Interviewer: The starting design is a 72-residue minibinder: MKYSFYEYELEKYDEEKGMYKEALIVYNPKKKKYNVTAYFYDEKTGDAYFYMDTMKNATLEEAKRVAEAFLQ

Its target is peptide methionine sulfoxide reductase MsrB: MSDLTSPKVNKSDADWREQLTPEQYHILREHGTERPFTGPYWNSTEKGLYRCAACDEPLFLSDTKFDAGCGWPSYFEPVKPGAVTEHRDSTHGMVRTEIRCANCGGHLGHVFPDGPPPTGLRYCINGHSMVFEPV

A model of the two together, with the target as the first chain:
Amino acid sequence: MSDLTSPKVNKSDADWREQLTPEQYHILREHGTERPFTGPYWNSTEKGLYRCAACDEPLFLSDTKFDAGCGWPSYFEPVKPGAVTEHRDSTHGMVRTEIRCANCGGHLGHVFPDGPPPTGLRYCINGHSMVFEPV
Amino acid sequence: MKYSFYEYELEKYDEEKGMYKEALIVYNPKKKKYNVTAYFYDEKTGDAYFYMDTMKNATLEEAKRVAEAFLQ
């Protein structure tokens, strides 16, 4: 029987450390956040698909990417419903909504209600949590 | 070599949080105006923590005032 409470992909910490770069591991598995303007993709304008760096699951289309001016890649919606999961985050004296990859549970970033139309949402995502596939 | 987009980087240590406050003033040449990105930085982990109140499309004077107010 399948376990309905777990991500579809489960690996040990050792397996993730072997597969992922130190930066990717820190972001995806240790809930880190890269400094603004230091990671990949914050200024990218190429057309294509952003995939989870850990499990390769599609997460965001370039069509939903916008310039938030904040130094992280930003999107107004995921590639499809259920591509990401939302989790309450009350760390560091702030209340935020954490975004994780639905397939592997990897930490991606946060979502805020200050985004543009059509959703009014800003998915503020660590560049090191993703790899880009050009069209 | 690292590529830098910000004209000014301002910081101050926040003793209550045990982290730095950092503010970046970034020039937008299309609008000929400045944006402020403000965040907390934990030197021990290398992590940044987003701060929502940023200023967009400001004069340099306005951007400096906002950055300095955040660093208070």
């Amino acid at each position: 029987m399948s376990d309905l409470t777990s991500p579809k992909v489960n690996k040990s910490d050792a397996d993730w450390r072997e597969q992922l770069t130190p930066e990717q591991y820190h972001i995806l598995r240790e809930h880190g956040t890269e400094r603004p303007f230091t990671g990949p993709y914050w200024n990218s304008t190429e057309k294509g698909l952003y995939r989870c760096a850990a499990c390769d699951e599609p997460l965001f289309l370039s069509d939903t990417k916008f310039d938030a001016g904040c130094g992280w890649p930003s999107y107004f919606e995921p590639v499809k419903p259920g591509a990401v999961t939302e989790h309450r985050d009350s760390t560091h004296g702030m209340v935020r909504t954490e975004i994780r990859c639905a397939n592997c549970g990897g930490h991606l970033g946060h979502v805020f209600p200050d985004g543009p139309p059509p959703t009014g949402l800003r998915y503020c995502i660590n560049g090191h949590s993703m790899v880009f596939e050009p069209v | 070599m690292k590529y830098s987009f910000y004209e000014y980087e301002l910081e101050k240590y926040d003793e209550e949080k045990g982290m730095y406050k950092e503010a970046l003033i970034v020039y937008n040449p299309k609008k000929k105006k400045y944006n402020v990105t403000a965040y907390f930085y934990d030197e021990k982990t290398g992590d940044a923590y987003f701060y929502m109140d940023t200023m967009k499309n400001a004069t340099l004077e306005e951007a400096k005032r906002v950055a300095e107010a955040f660093l208070q």

How does the binder sit?

Designer: Its strands lie against the target's loops. Binder Glu22 forms a salt bridge with target Arg35, while binder Leu24, Val26, Thr37, Tyr39 and Tyr41 cover the target's Arg35, Pro36 and Phe37. Binder Asp47 and Ala48 hydrogen-bond to target His26 and Thr33, and binder Phe50 rests on target Trp72 and Phe112. All structures and effects on binding here are computed, with none measured experimentally.

Interviewer: Consider tyrosine in place of the binder's Ser4, glutamine in place of Phe50 and aspartate in place of Tyr51. Do they raise, lower or preserve binding?

Designer: They raise predicted binding, and this becomes the parent, the design that further mutations build on. In a binder loop, Gln50 keeps target Trp72, gives up Phe112 and adds a backbone hydrogen bond to Arg96. Asp51 meets target Met94 and Tyr4 grazes Trp42, where their predecessors had no stable contact. Any of the three could be responsible.

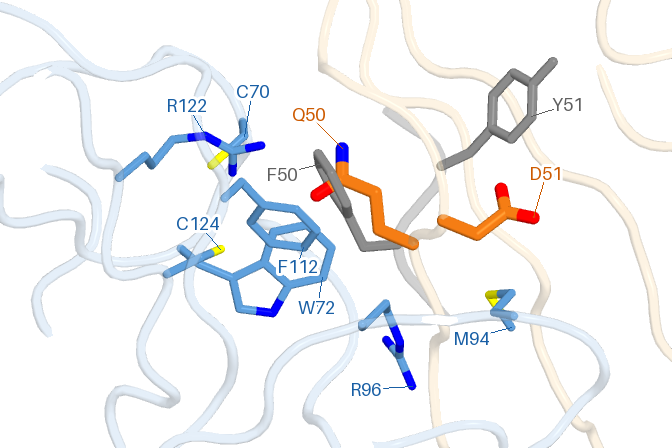
Glutamine in place of Phe50 and aspartate in place of Tyr51, with old side chains gray, new ones orange, and target residues including Trp72, Met94 and Arg96 blue. Dashes in these pictures mark polar contacts in a single prediction; a bond that most other predictions lack is treated as absent in the text.

Interviewer: Which way does binding move with tryptophan in place of Tyr39, glutamate in place of Gln50 and leucine in place of Lys56?

Designer: Downward, in the prediction. Trp39 still meets target Pro36, and Leu56 reaches target Gly69 as well as Ala68. Glu50 trades the bond to target Arg96 for a salt bridge with Arg122, and binder Thr37 loses its bond to target Cys70. The lost bonds may outweigh the new charge pair.

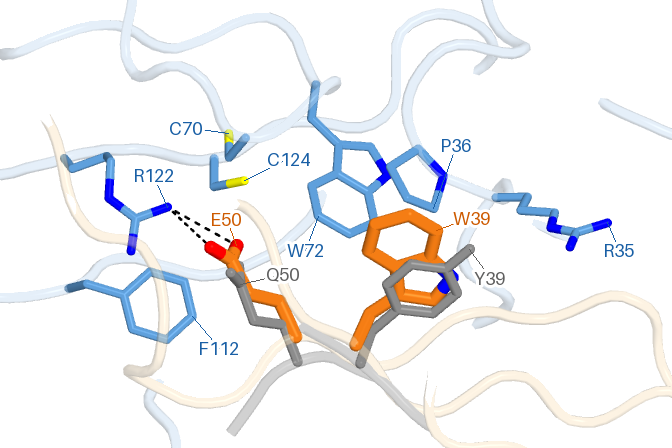
Glutamate in place of Gln50 and tryptophan in place of Tyr39, near target Pro36, Trp72 and Arg122.

Interviewer: Do tyrosine in place of Met19, histidine in place of Asp47 and asparagine in place of Lys56 undermine the parent?

Designer: Yes, predicted binding falls sharply. In the parent, these positions touch target His92, His26 and Ala68, respectively. The variant has no reliable placement, so blaming the loss of Asp47's hydrogen bonds is only an inference.

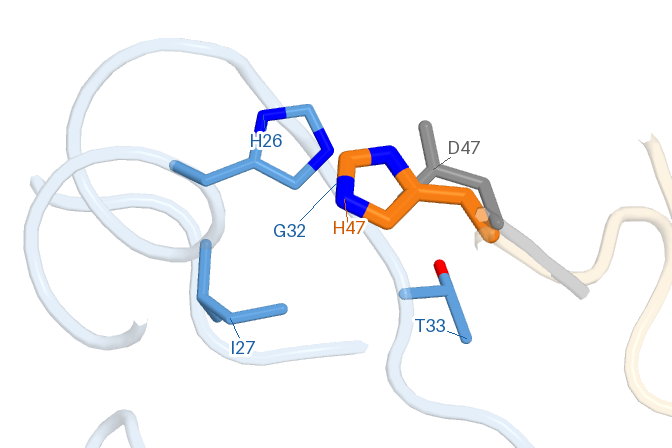
Histidine in place of Asp47, overlaid on the parent's pose near target His26 and Thr33.

Interviewer: True or false: glutamine in place of Met1 and leucine in place of Met52 boost affinity.

Designer: False; predicted affinity stays about level, and neither is kept. Position 1 remains disengaged. Leu52 meets target Phe112 where the parent's methionine has no lasting contact, but that apparently adds little.

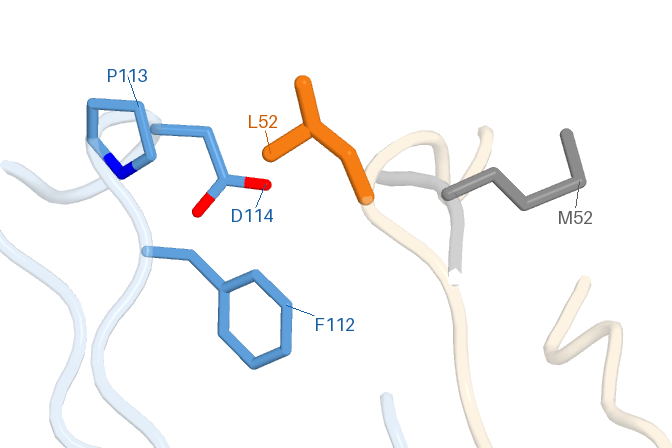
Leucine in place of Met52, near target Phe112.

Interviewer: Consider methionine in place of Tyr39, tryptophan in place of Ala48 and tyrosine in place of Lys56. What happens to binding?

Designer: It is predicted to drop, and the pose is uncertain. The parent's Ala48 pairs backbones with target Thr33 and lies against Arg35, where tryptophan may not fit. Losing Tyr39's fit on target Pro36 could also matter.

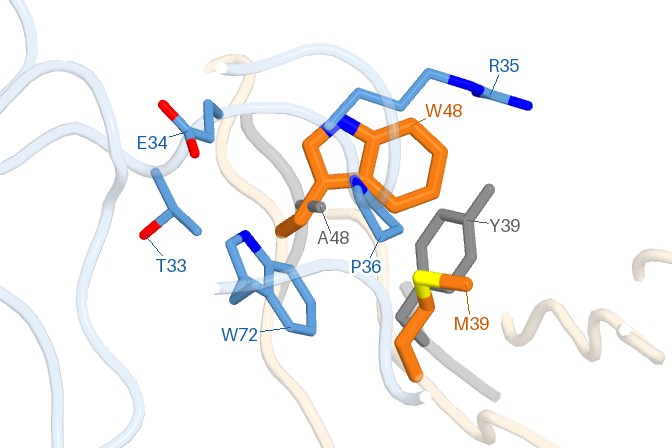
Tryptophan in place of Ala48 and methionine in place of Tyr39, near target Thr33, Arg35 and Pro36.

Interviewer: What is the direction for asparagine in place of Lys17 and methionine in place of Gln50?

Designer: No clear change is predicted, so the parent stays. Asn17 drops a hydrogen bond to the backbone of target His92. Met50 loses the bond to target Arg96 but lies against Cys70 and Trp72, so nonpolar packing may compensate.

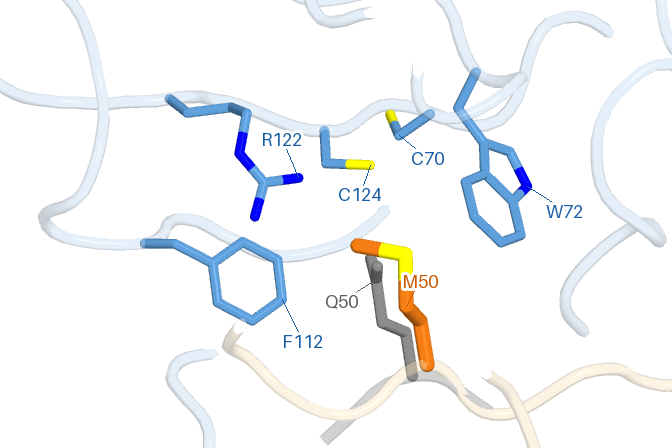
Methionine in place of Gln50, near target Cys70 and Trp72.

Interviewer: Do alanine in place of Glu22 and valine in place of Tyr39 undermine the parent?

Designer: Yes, modelled binding weakens, with no dependable pose. Alanine cannot form the salt bridge to target Arg35, and valine has less reach toward Pro36. Either loss could explain it.

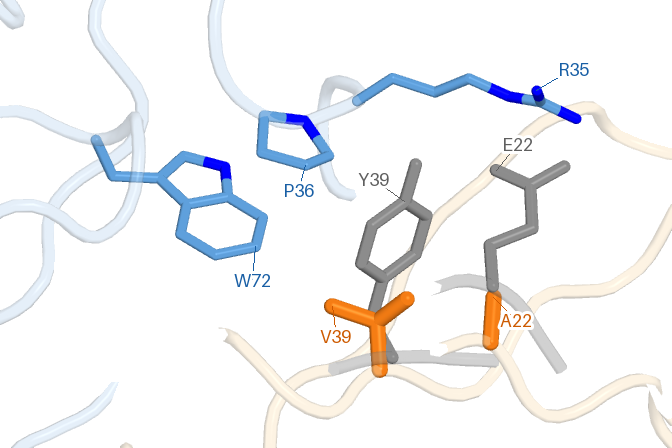
Valine in place of Tyr39 and alanine in place of Glu22, near target Arg35 and Pro36.

Interviewer: True or false: alanine in place of Thr37 and methionine in place of Gln50 boost affinity.

Designer: False; computed affinity goes down. Binder Thr37 touches target Pro36, Cys70 and Trp72 and bonds to the Cys70 backbone, whereas alanine meets only Phe37. Met50 retains target Trp72 and is tolerated in an earlier round, so suspicion falls on shrinking position 37.

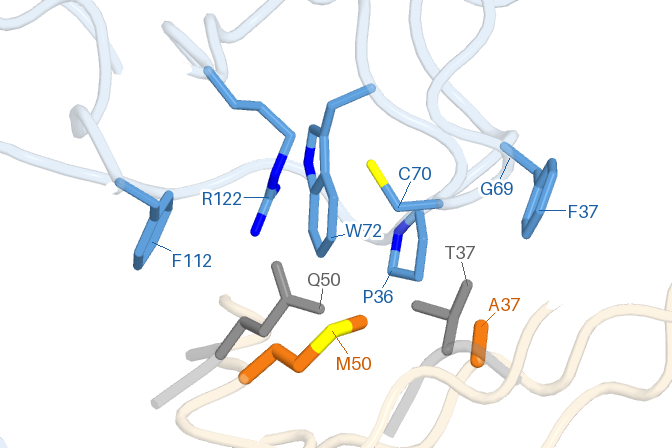
Methionine in place of Gln50 and alanine in place of Thr37, near target Phe37, Cys70 and Trp72.

Interviewer: Consider leucine in place of Lys2, lysine in place of Glu22 and arginine in place of Asp47. Does binding rise, fall or hold?

Designer: It falls in the prediction, and the binder cannot be placed reliably. Lys2 only brushes target Asn43, so the charge reversals are likelier causes: they put positive side chains where acids pair with target Arg35 and His26.

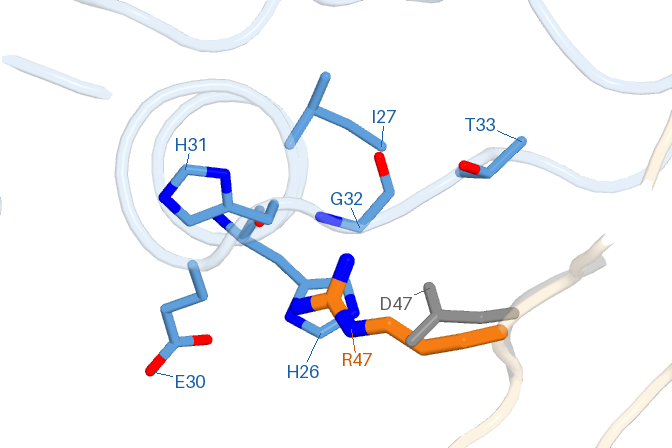
Arginine in place of Asp47, overlaid on the parent's pose near target His26 and Thr33.

Interviewer: Which way does binding go with valine in place of Tyr6 and phenylalanine in place of Tyr41?

Designer: Upward, as modelled, making this the new parent. Phe41 rests on target Arg35 as tyrosine does, suggesting the hydroxyl is dispensable, and Val6 grazes target Phe37. Elsewhere, binder Tyr4 and Asn35 gain contacts around target Gly69, while Thr37 and Lys56 lose some packing. Neither mutation can be credited alone.

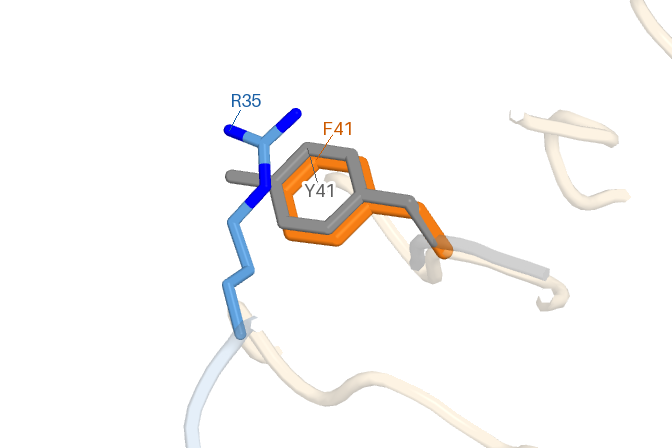
Phenylalanine in place of Tyr41, near target Arg35.

Interviewer: Do glutamine in place of Met1, valine in place of Thr37 and isoleucine in place of Tyr49 undermine that parent?

Designer: No, they bring a large predicted gain, and all carry forward. Val37, threonine's nonpolar counterpart, gives up a hydrogen bond and nestles against target Pro36, Phe37 and Cys70, a hydrophobic patch that plausibly suits it. Ile49 keeps target His92 and Met94, and Gln1 just reaches target Asn43. Binder Asp47, Ala48 and Gln50 also gain packing, so the benefit may be distributed.

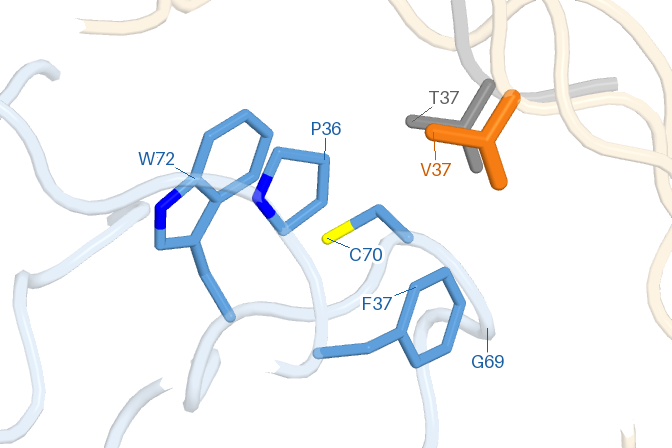
Valine in place of Thr37, near target Pro36, Phe37 and Cys70.

Interviewer: True or false: lysine in place of Gln50 and tryptophan in place of Asp51 boost affinity.

Designer: False; predicted affinity drops steeply. In this parent, Gln50 sits against target Trp72 and Phe112 and hydrogen-bonds with Arg96, His110 and Cys124, while Asp51's backbone bonds to target Arg122. The replacements touch only target Met94, suggesting that added bulk or positive charge dislodges the loop.

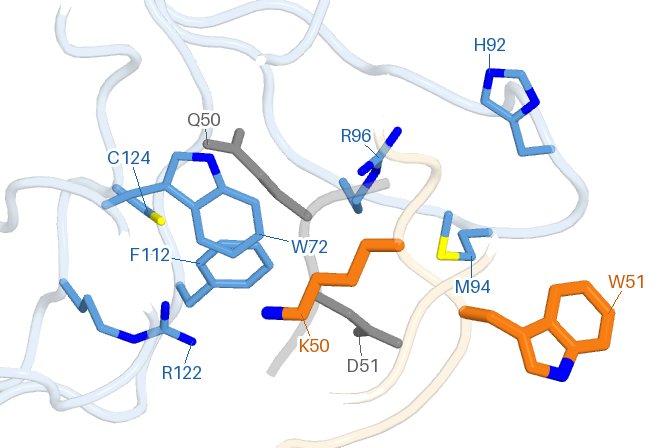
Lysine in place of Gln50 and tryptophan in place of Asp51, near target Trp72, Met94 and Arg122.

Interviewer: Consider valine in place of Lys2, tyrosine in place of Asp47 and leucine in place of Lys56. Is binding raised, lowered or preserved?

Designer: Greatly lowered, by prediction. Tyr47 touches target His26 without aspartate's hydrogen bond, and Leu56 loses lysine's bond to the backbone of target Ala68. New packing, including Val2 on target Asp67, seems a poor substitute.

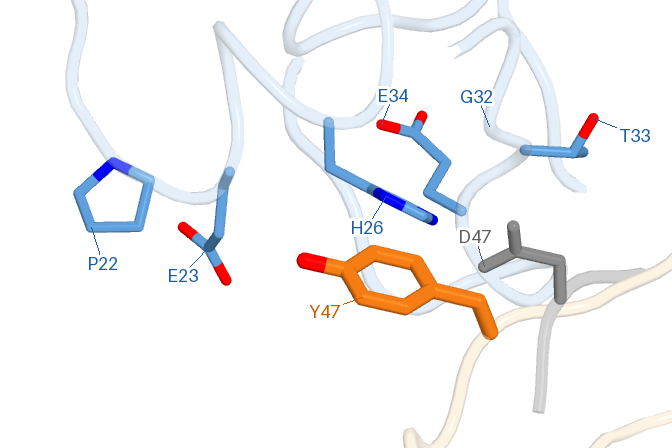
Tyrosine in place of Asp47, near target His26, Gly32 and Thr33.

Interviewer: What is the direction for leucine in place of both Val37 and Asp47?

Designer: Steeply downward in predicted binding. Leu37 keeps valine's partners, though it may crowd them. Leu47 resembles aspartate in shape but cannot hydrogen-bond to target His26, which suggests polarity matters there. Binder Gln50 also loses its bond to the backbone of target His110.

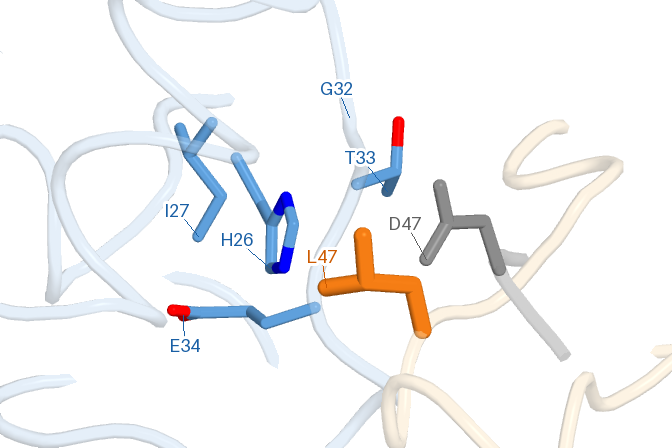
Leucine in place of Asp47, near target His26 and Thr33.

Interviewer: Do proline in place of Gln50, leucine in place of Met52 and lysine in place of Asp53 undermine the parent?

Designer: Yes, severely, in the prediction. Pro50 loses glutamine's hydrogen bonds, and Leu52 leaves target Phe112, Pro113 and Asp114 for Met94. Lys53 forfeits the salt bridge to target Arg122 and finds no stable partner. The loop appears to lose most of its grip.

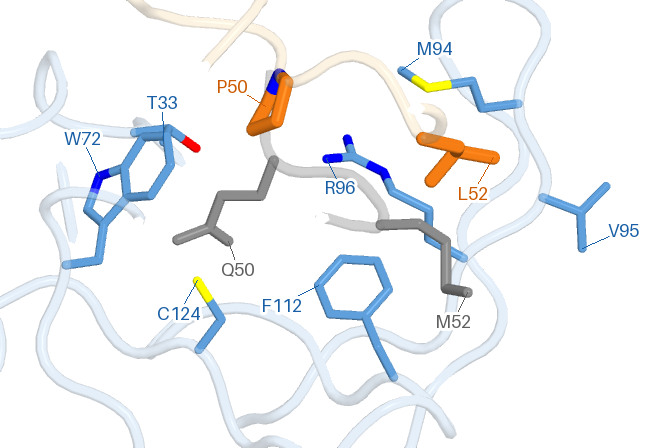
Proline in place of Gln50 and leucine in place of Met52, near target Trp72, Met94 and Phe112.

Interviewer: True or false: asparagine in place of Lys2, proline in place of Gln50 and lysine in place of Asp53 boost affinity.

Designer: False; expected affinity is far lower. Asn2 gains target Asn43 and Asp67, but Pro50 merely skims the surface and Lys53 is again detached. Met52 is unchanged this round, which points to the rigid proline, the charge reversal or both.

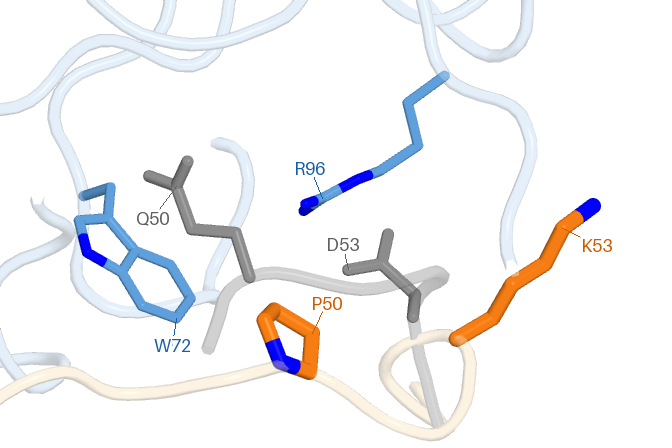
Proline in place of Gln50 and lysine in place of Asp53, with the parent overlaid on the new pose near target Trp72 and Arg96.

Interviewer: Consider isoleucine in place of Tyr4 and glutamate in place of Asp53. What happens to binding?

Designer: Predicted binding is roughly preserved, and the parent stays. Position 4 has no persistent contact in either design. Glu53 retains the salt bridge to target Arg122 and the backbone bond to Asp114, so charge seems to matter more than length.

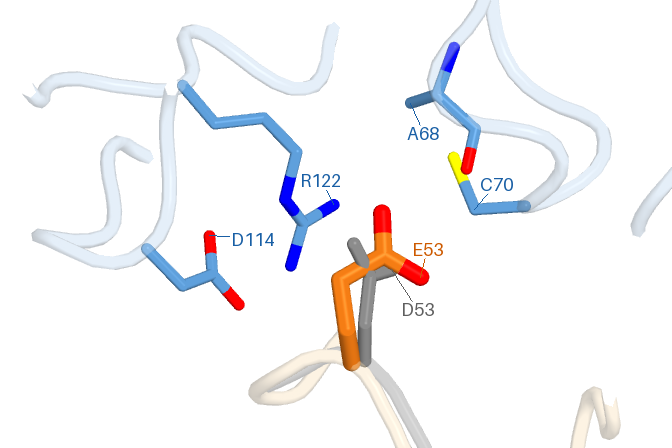
Glutamate in place of Asp53, near target Asp114 and Arg122.

Interviewer: Which way does binding move with glutamine in place of Tyr39, threonine in place of Asp47 and glutamine in place of Asp51?

Designer: Far downward, as computed. Gln39 keeps target Pro36 but loses Arg35, and Thr47 keeps target Gly32 but loses His26. Gln51 leaves target Met94 while retaining the backbone bond to Arg122. Several anchors weaken together, so the blame cannot be divided.

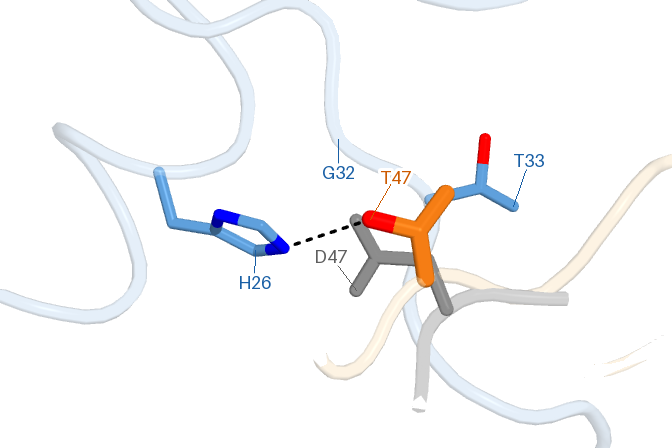
Threonine in place of Asp47, near target His26, Gly32 and Thr33.

Interviewer: Do threonine in place of Asp47, valine in place of Met52 and serine in place of Lys56 undermine the parent?

Designer: Yes, predicted binding declines. Thr47 bonds to the backbone of target Thr33 but misses His26. Val52 loses the target patch around Phe112, and Ser56 only brushes target Ala68, perhaps because both are too short.

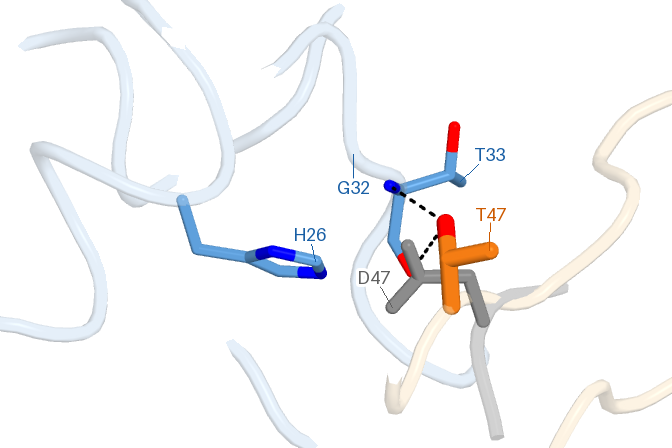
Threonine in place of Asp47, beside target His26, Gly32 and Thr33.

Interviewer: Which design comes out best overall?

Designer: The parent from round eleven, with a confidently modelled interface and far better predicted binding than the start. It carries Gln1, Tyr4, Val6, Val37, Phe41, Ile49, Gln50 and Asp51: QKYYFVEYELEKYDEEKGMYKEALIVYNPKKKKYNVVAYFFDEKTGDAIQDMDTMKNATLEEAKRVAEAFLQ

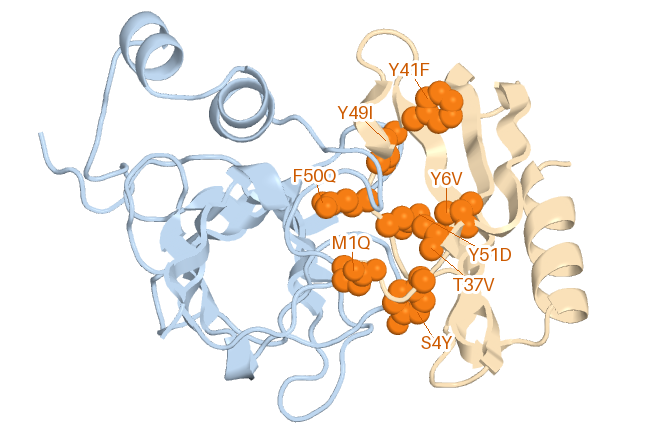
The final complex, with the target pale blue, the binder pale orange and side chains that differ from the start as orange spheres.

Interviewer: What does this target want from a binder?

Designer: The predictions favor strands that cover target Arg35, Pro36 and Phe37, with an acid at binder position 22, nonpolar side chains at 24 and 26, valine at 37 and aromatic rings at 39 and 41. On the next strand, they favor aspartate at 47 for target His26, a small residue at 48, and a hydrophobic one at 49 for target His92 and Met94. In the binder's loop, they favor glutamine at 50 for its hydrogen bonds, aspartate at 51, methionine at 52 and either acid at 53 for target Arg122.

They argue against replacing binder Asp47 or Tyr39, reversing the charge at 22 or 53, adding bulk at 48 or 51, and putting proline or lysine at 50. Because the mutations always come in groups, each of these preferences is an inference.